The target was small ubiquitin-related modifier 2-like from Salvia hispanica.

Target sequence: MADAKIEISFKNQAGEQMYVRVKVSTEIKRLLKSYCIQKHLEYGTVDFYLEGIRVPRIGTIGQAGLKDDDIIDVVAPVFGGGPSNPSC

Starting minibinder sequence: PIIRRRYRMRLSSKDEPEVVEAEEEIQQTGPNTYTYIITYRLRGETIRLTVYKQGGRTIMEIQ

Co-folded model of the target and the binder:
Amino acid sequence: MADAKIEISFKNQAGEQMYVRVKVSTEIKRLLKSYCIQKHLEYGTVDFYLEGIRVPRIGTIGQAGLKDDDIIDVVAPVFGGGPSNPSC
Amino acid sequence: PIIRRRYRMRLSSKDEPEVVEAEEEIQQTGPNTYTYIITYRLRGETIRLTVYKQGGRTIMEIQ
């Protein structure tokens, strides 16, 4: 019942999507932190929006109202000068 | 071939400083199929991410 799995996606500012398969009983923090680790983003600097509304950081995926096929928009700050100089 | 990489991430969102070490492993799981396994610990729990491509999509499973 509470262990049903859904598939959601993250869509970054470049339009790149990553699909995530996760149980609705999973904490939303685990979902968001896992995305940040995989994308090498600092969790505290990234904003997540669902239909223009900031995704809650407390509770489970089900409590946050996330449903199958939802798309989470990811807004991350730009650090450094750009892609031409990754070593700075 | 197996490729392993370790990196540190800051996961804090409040007064809780969470710096985790993530380990990445790339395994060939088919003729042209690669699976990325990322492991990190959070609050004493080991979390495994399995990242792979299927039908042109990048899919992550969280365990």

All structures and binding effects described here were predicted, and none were measured.

In the first trial, the predicted consequence of Leu11Met and Val19Ile was preserved binding. In a binder loop, methionine lay against target Lys33, Ile37 and Tyr43 just as the similarly hydrophobic leucine had. Position 19, on strand 2, made no lasting contact either way. The starting design remained the template, the best design so far and the basis for further mutations.

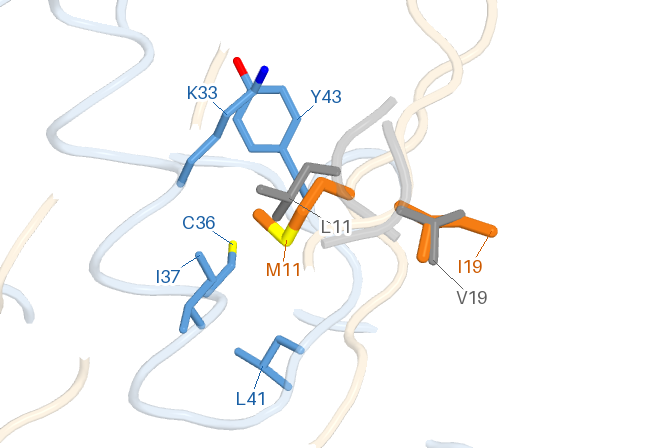
Leu11Met and Val19Ile, with old side chains in gray, new ones in orange, and target Lys33, Ile37 and Tyr43 in blue. The close-ups each come from a single predicted structure, whose polar contacts are dashed; the text follows the consensus of the predictions, so the two can differ.

Ser13Gln with Met60Gln, compared with the template, was predicted to reduce affinity. On binder strand 5, Met60 had rested against target Met18, Val20, Ser34 and Gln38. Glutamine kept the backbone pairing and hydrogen-bonded to Ser34, but packed only against Val20, suggesting that a polar amide suited this partly greasy site poorly. Loop position 13 also lost a faint contact with target Tyr43. Neither mutation was kept.

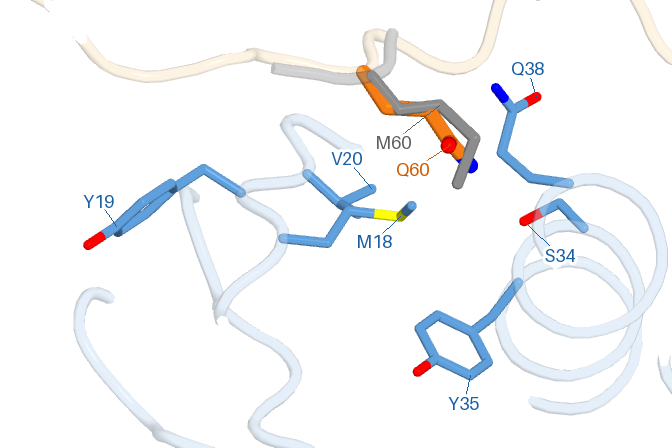
Met60Gln among target Met18, Val20, Ser34 and Gln38.

Relative to the template, Leu49Arg with Ile62Thr seemed to strongly disfavor predicted complex formation. Leu49, on strand 4, had covered target Ser34, while Ile62, on strand 5, had nestled among target Val20, Val22, Arg30, Leu31 and Ser34. The variant could not be placed reliably, so its contacts were unknown. Burying a charge and a hydroxyl was plausibly costly, and the pair was discarded.

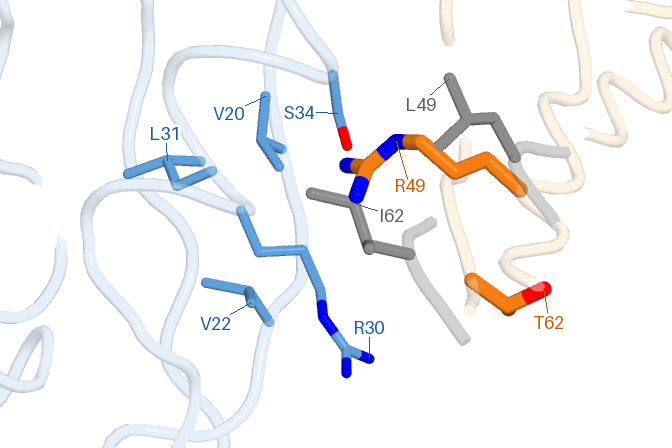
Ile62Thr and Leu49Arg laid onto the template's pose, with target Val20, Val22, Leu31 and Ser34.

The expected consequence of Leu11Asp and Glu45Asn was weakened binding. The short, charged aspartate gave up leucine's packing against target Lys33 and Ile37 and only grazed Tyr43. On strand 4, neutral Asn45 lost the salt bridge to target Arg30. Either loss could have outweighed the new backbone hydrogen bonds to that arginine, and the template stood.

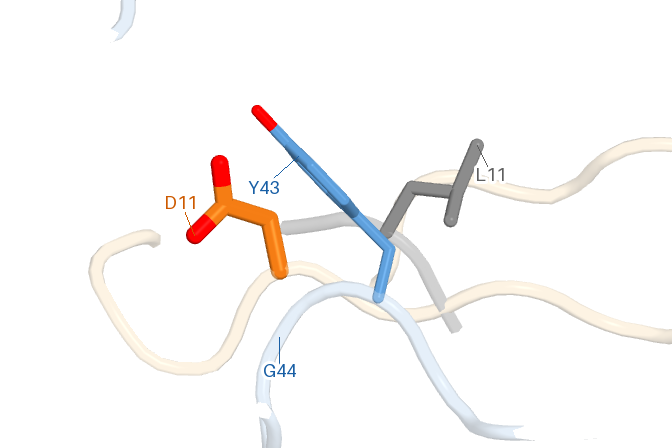
Leu11Asp near target Tyr43 and Gly44, with the old binder laid onto the new pose.

Leu42Ile, Leu49Thr and Arg57Lys together were predicted to lower affinity compared with the template. Ile42, on strand 3, made fuller contact with target Lys33, but the smaller Thr49 scarcely reached target Ser34. On strand 5, Lys57 still leaned on target Tyr19 yet lost the salt bridge to Glu7, so conserving the charge did not conserve the interaction. All three were dropped.

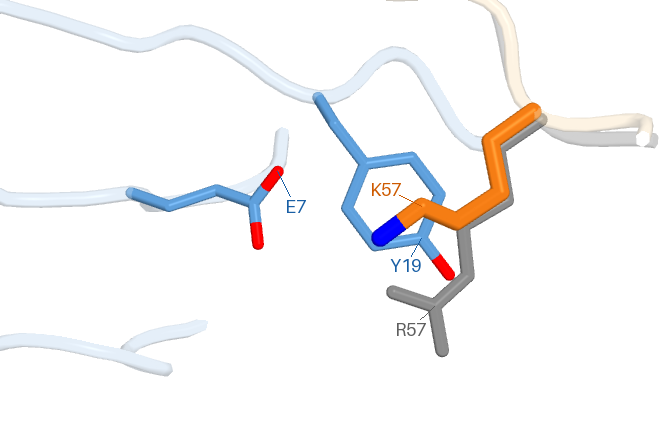
Arg57Lys beside target Glu7 and Tyr19.

Relative to the template, Leu11Met, Ile47Thr and Val51Ile seemed to favor modelled complex formation. On strand 4, Thr47 stayed against target Arg30 and added a hydrogen bond, while the larger Ile51 packed against target Gln38. Met11 kept leucine's partners and had made no evident difference in the first trial, so the strand 4 changes were the likelier contributors. All three entered the template.

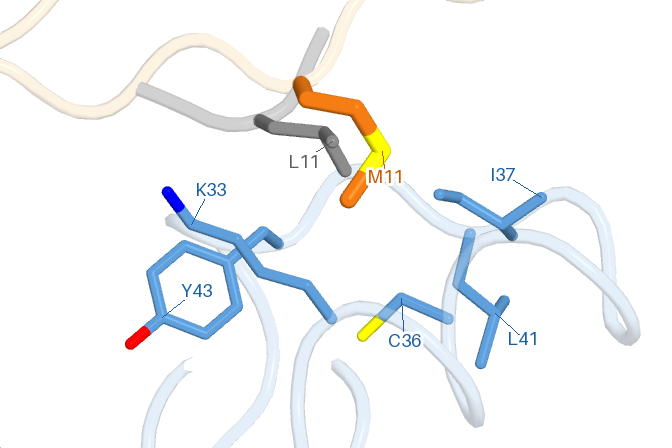
Leu11Met with target Lys33, Ile37 and Tyr43.

For Ser13Ala and Ile59Val, the computed consequence was essentially unchanged binding. Ala13 settled against target Tyr43, and Val59, on strand 5, still met target Arg21 despite being one carbon smaller. Binder Gln54 regained a hydrogen bond to Arg21, but these shifts brought no clear advantage and were not carried forward.

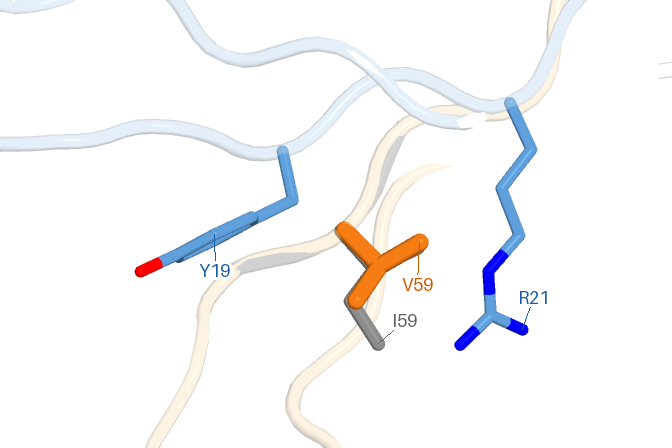
Ile59Val beside target Tyr19 and Arg21.

Arg10Pro with Tyr40Leu, compared with the template, was predicted to reduce affinity. On strand 3, Leu40 still reached target Ile37 but lost tyrosine's packing and hydrogen bond with Ser34. Pro10 lost a light contact with target Glu42 and, lacking a backbone NH, may also have disturbed binder strand 1. Both were set aside.

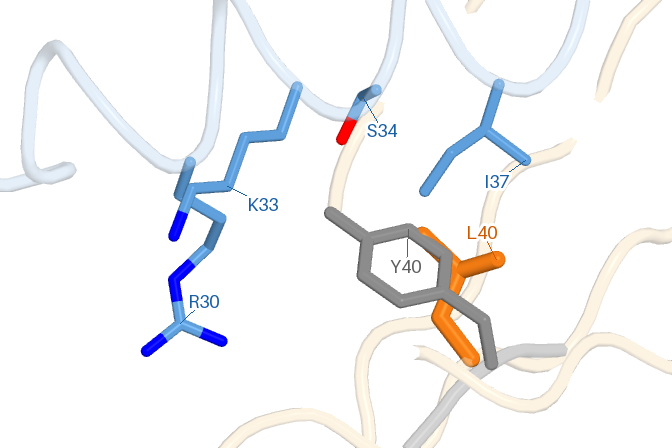
Tyr40Leu with target Arg30, Lys33, Ser34 and Ile37.

Relative to the template, Glu45Asp with Ile62Val seemed to leave predicted complex formation unaffected. Either acid at position 45 only brushed target Arg30. Val62 retained a backbone hydrogen bond to target Arg21 and packing against Val22, but withdrew from Val20, Leu31 and Ser34. The contacts did not explain why this cost so little. The template was retained.

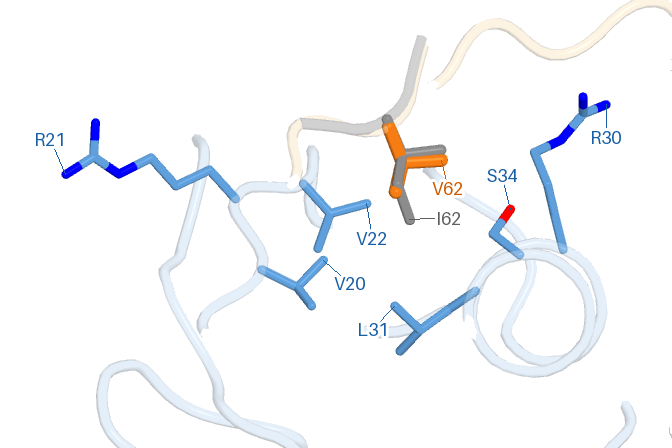
Ile62Val among target Val20, Arg21, Val22, Leu31 and Ser34.

The predicted consequence of Ser12Asn and Tyr36Arg was strengthened binding. Loop residue Asn12 lay against target Glu42, which serine had hardly reached. On strand 3, where Tyr36 had had no stable partner, the long arginine donated a hydrogen bond to the backbone of target Gln38. Binder Met11 also gained backbone bonds to target Tyr43 and Gly44, suggesting a better-seated loop. Both mutations joined the template.

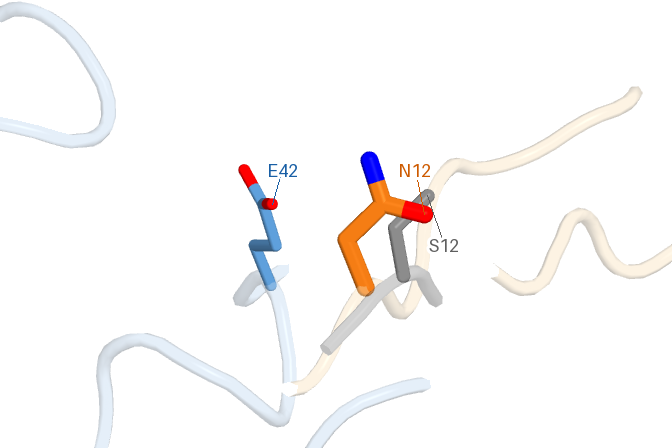
Ser12Asn beside target Glu42.

Arg10Tyr with Val20Trp was expected to reduce affinity compared with that template. Tyr10, like arginine, only skimmed target Glu42. On binder strand 2, Trp20 kept target Ile37 and added Lys33, while binder Met11 lost its contact with that lysine and its backbone bond to target Tyr43. The bulky indole may have crowded the loop, and neither mutation was adopted.

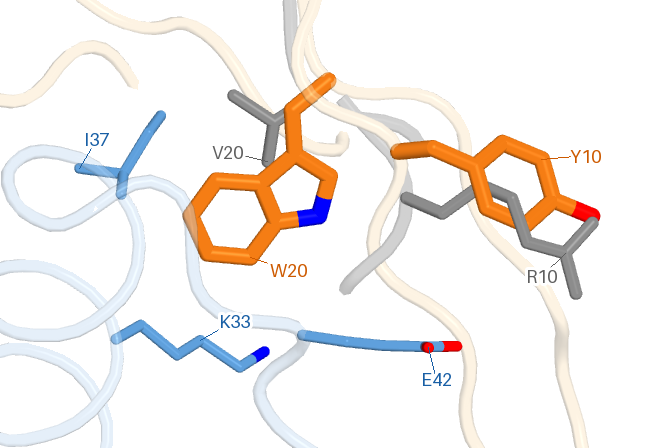
Val20Trp and Arg10Tyr with target Lys33, Ile37 and Glu42.

Against the template, Asn12Tyr, Tyr40Asp and Ile62Val appeared to greatly disfavor computed complex formation. Tyr12 made hydrogen bonds to target Glu42 and Gly44, but Asp40 lost all hold on target Ser34 and Ile37. Val62 again packed less than isoleucine. Since that valine had been tolerated earlier, replacing the ring at position 40 with a short acid was the leading suspect, though it was not tested alone. The variant was dropped.

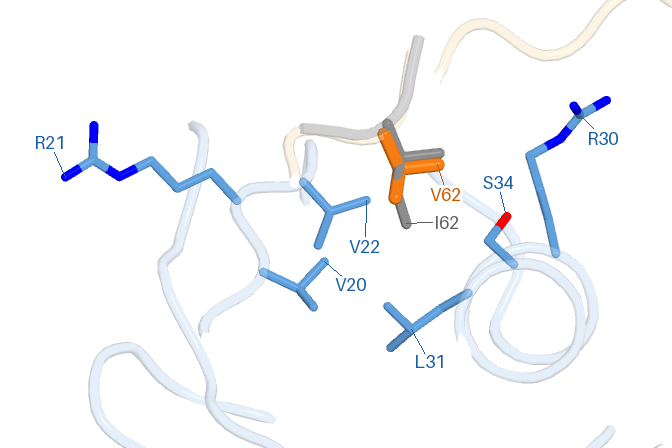
Ile62Val with target Val20, Arg21, Val22 and Ser34.

The modelled consequence of Val20Ala and Ala22Ile was stronger binding. These strand 2 positions traded roles: binder Ala20 retreated from target Ile37, and Ile22 packed against it where alanine had made no steady contact. Binder Arg10 also recovered its salt bridge to target Glu42. Moving the hydrophobic bulk along the strand may have improved the fit, and both mutations passed into the template.

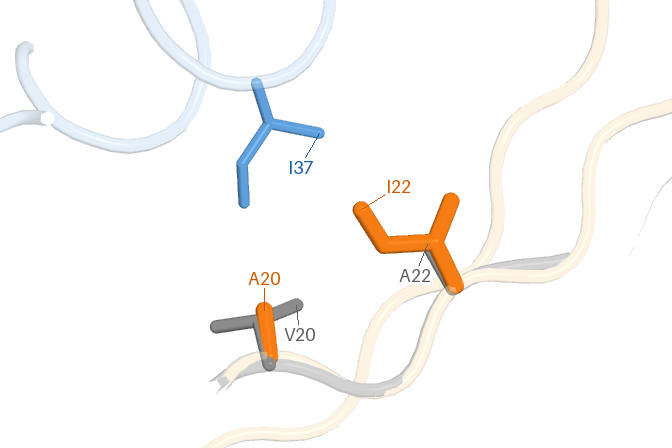
Val20Ala and Ala22Ile beside target Ile37.

Ile22Leu with Ile38Val, compared with the new template, was predicted to reduce affinity. Leu22 still met target Ile37, but the shorter Val38, on strand 3, lost its packing against target Gln38. Binder Asn12 also let go of target Glu42. Precise shape apparently mattered even among similar hydrophobic residues, and the pair was not kept.

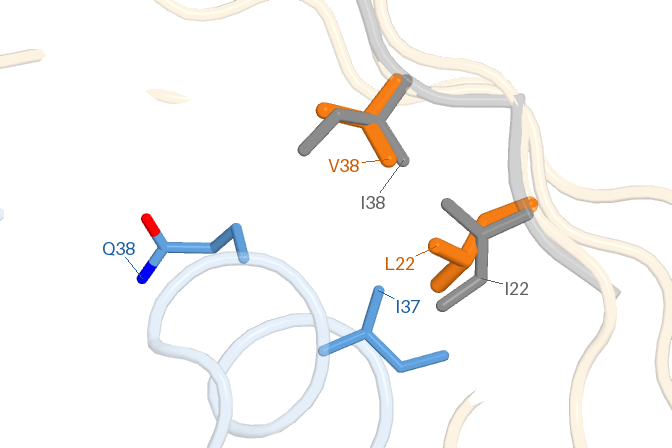
Ile22Leu and Ile38Val with target Ile37 and Gln38.

Relative to the template, Tyr7Gln, Ala20Ser and Ile62Leu seemed to sharply disfavor predicted complex formation. On strand 1, Gln7 scarcely reached target His40, where the tyrosine had rested, and Ser20 lost a slight contact with target Ile37. The differently branched Leu62 kept target Val22 and Leu31 but not Val20, Arg30 or Ser34. Packing thinned in several places, so no single mutation could be blamed, and none was retained.

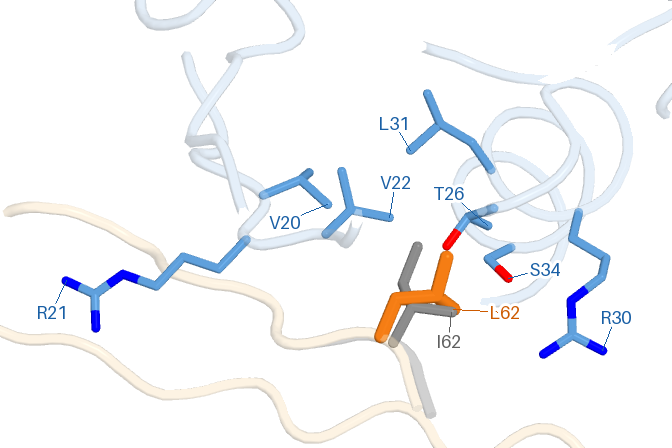
Ile62Leu among target Val20, Val22, Arg30, Leu31 and Ser34.

The computed consequence of Arg10Asn, Glu24Val and Tyr52His was weakened binding. Neutral Asn10 could not keep the salt bridge to target Glu42, and Val24, on strand 2, lost a marginal contact with target His40. On strand 4, both His52 and the unchanged Gln54 lacked the template's hydrogen bonds to target Arg21. These polar losses probably contributed, and the template stood.

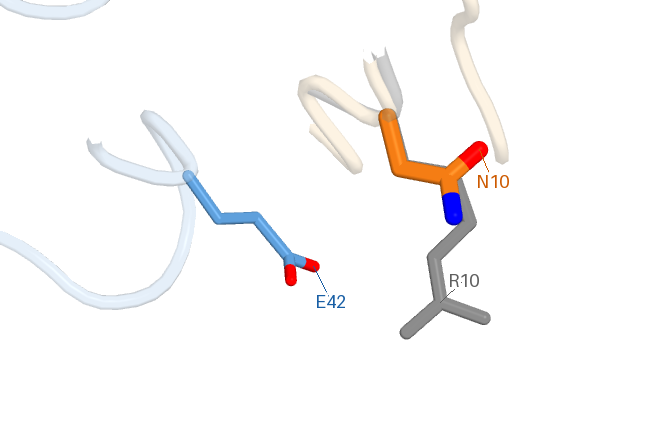
Arg10Asn beside target Glu42.

Tyr40Trp with Ile62Phe, compared with the template, was predicted to preserve affinity. Trp40 kept the hydrogen bond to target Ser34 and extended its packing to Arg30 and Lys33, while Phe62 retained isoleucine's partners. Both larger rings were accommodated, but losses elsewhere, including binder Arg10's salt bridge, may have offset any gain. Neither was carried forward.

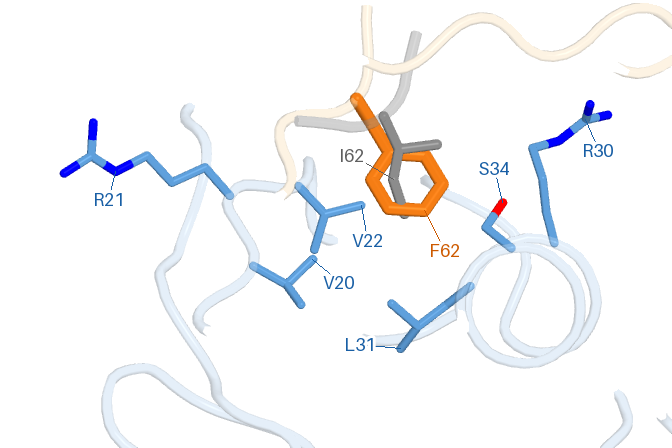
Ile62Phe among target Val20, Val22, Arg30, Leu31 and Ser34.

Relative to the template, Met11Asp with Met60Phe seemed to strongly disfavor modelled complex formation. Asp11 formed a salt bridge with target Lys33 but surrendered methionine's packing and its backbone bonds to target Tyr43 and Gly44. Phe60 kept most contacts, exchanging target Gln38 for Tyr35. The loop's losses echoed the earlier aspartate trial, although the rigid ring may also have contributed. Both were rejected.

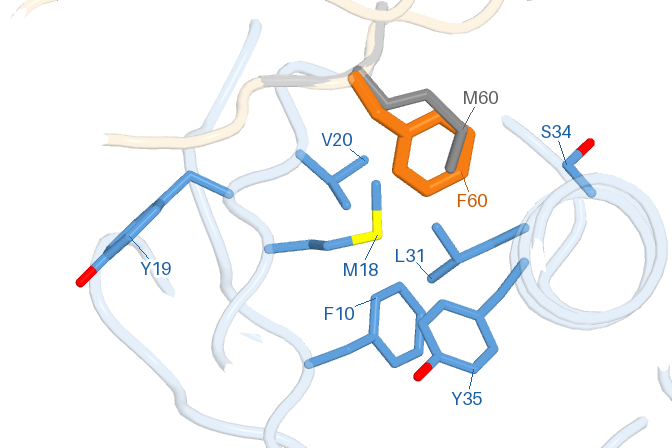
Met60Phe among target Met18, Val20, Ser34 and Tyr35.

The best design overall carried Leu11Met, Ser12Asn, Val20Ala, Ala22Ile, Tyr36Arg, Ile47Thr and Val51Ile. It was predicted to bind far better than the starting design, with a confidently modelled interface.

Final sequence: PIIRRRYRMRMNSKDEPEVAEIEEEIQQTGPNTYTRIITYRLRGETTRLTIYKQGGRTIMEIQ

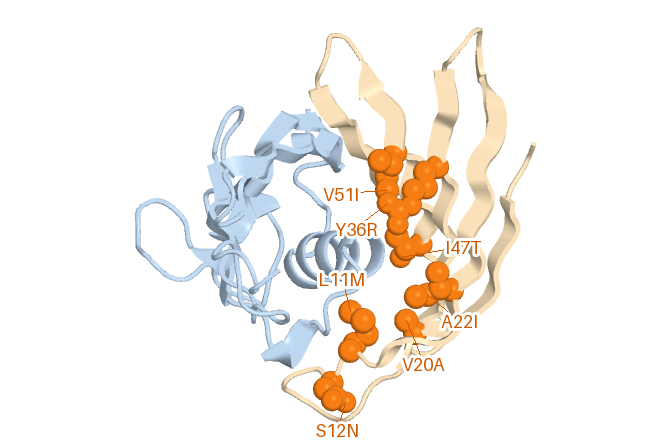
The whole final complex, with the target in pale blue, the binder in pale orange and side chains that differ from the start as orange spheres.

The predictions favored a binder whose strand 5 paired with the backbone of target Tyr19 and Arg21 and set hydrophobic side chains between the target's strand and helix. Methionine served at binder position 60 and isoleucine at 62, where valine and phenylalanine were each tolerated in one combination. Along the target helix, the favored binder residues were methionine or leucine at 11, a hydrogen-bonding aromatic at 40, tyrosine at 7, leucine at 49, and isoleucine at 22, 38 and 51, with a small residue at 20. Around this core, binder Arg10 and Asn12 met target Glu42, while binder Arg36, Thr47, Tyr52 and Arg57 made polar contacts with target Gln38, Arg30, Arg21 and Glu7, respectively.

The predictions disfavored variants with aspartate at binder position 11 or 40, polar replacements at 49, 60 or 62, tryptophan at 20, or, in several trials, lost polar contacts at the rim. Because every trial combined mutations, these preferences for individual positions remained inferences. The predicted gains came from keeping the hydrophobic core while adding close packing and hydrogen bonds around it.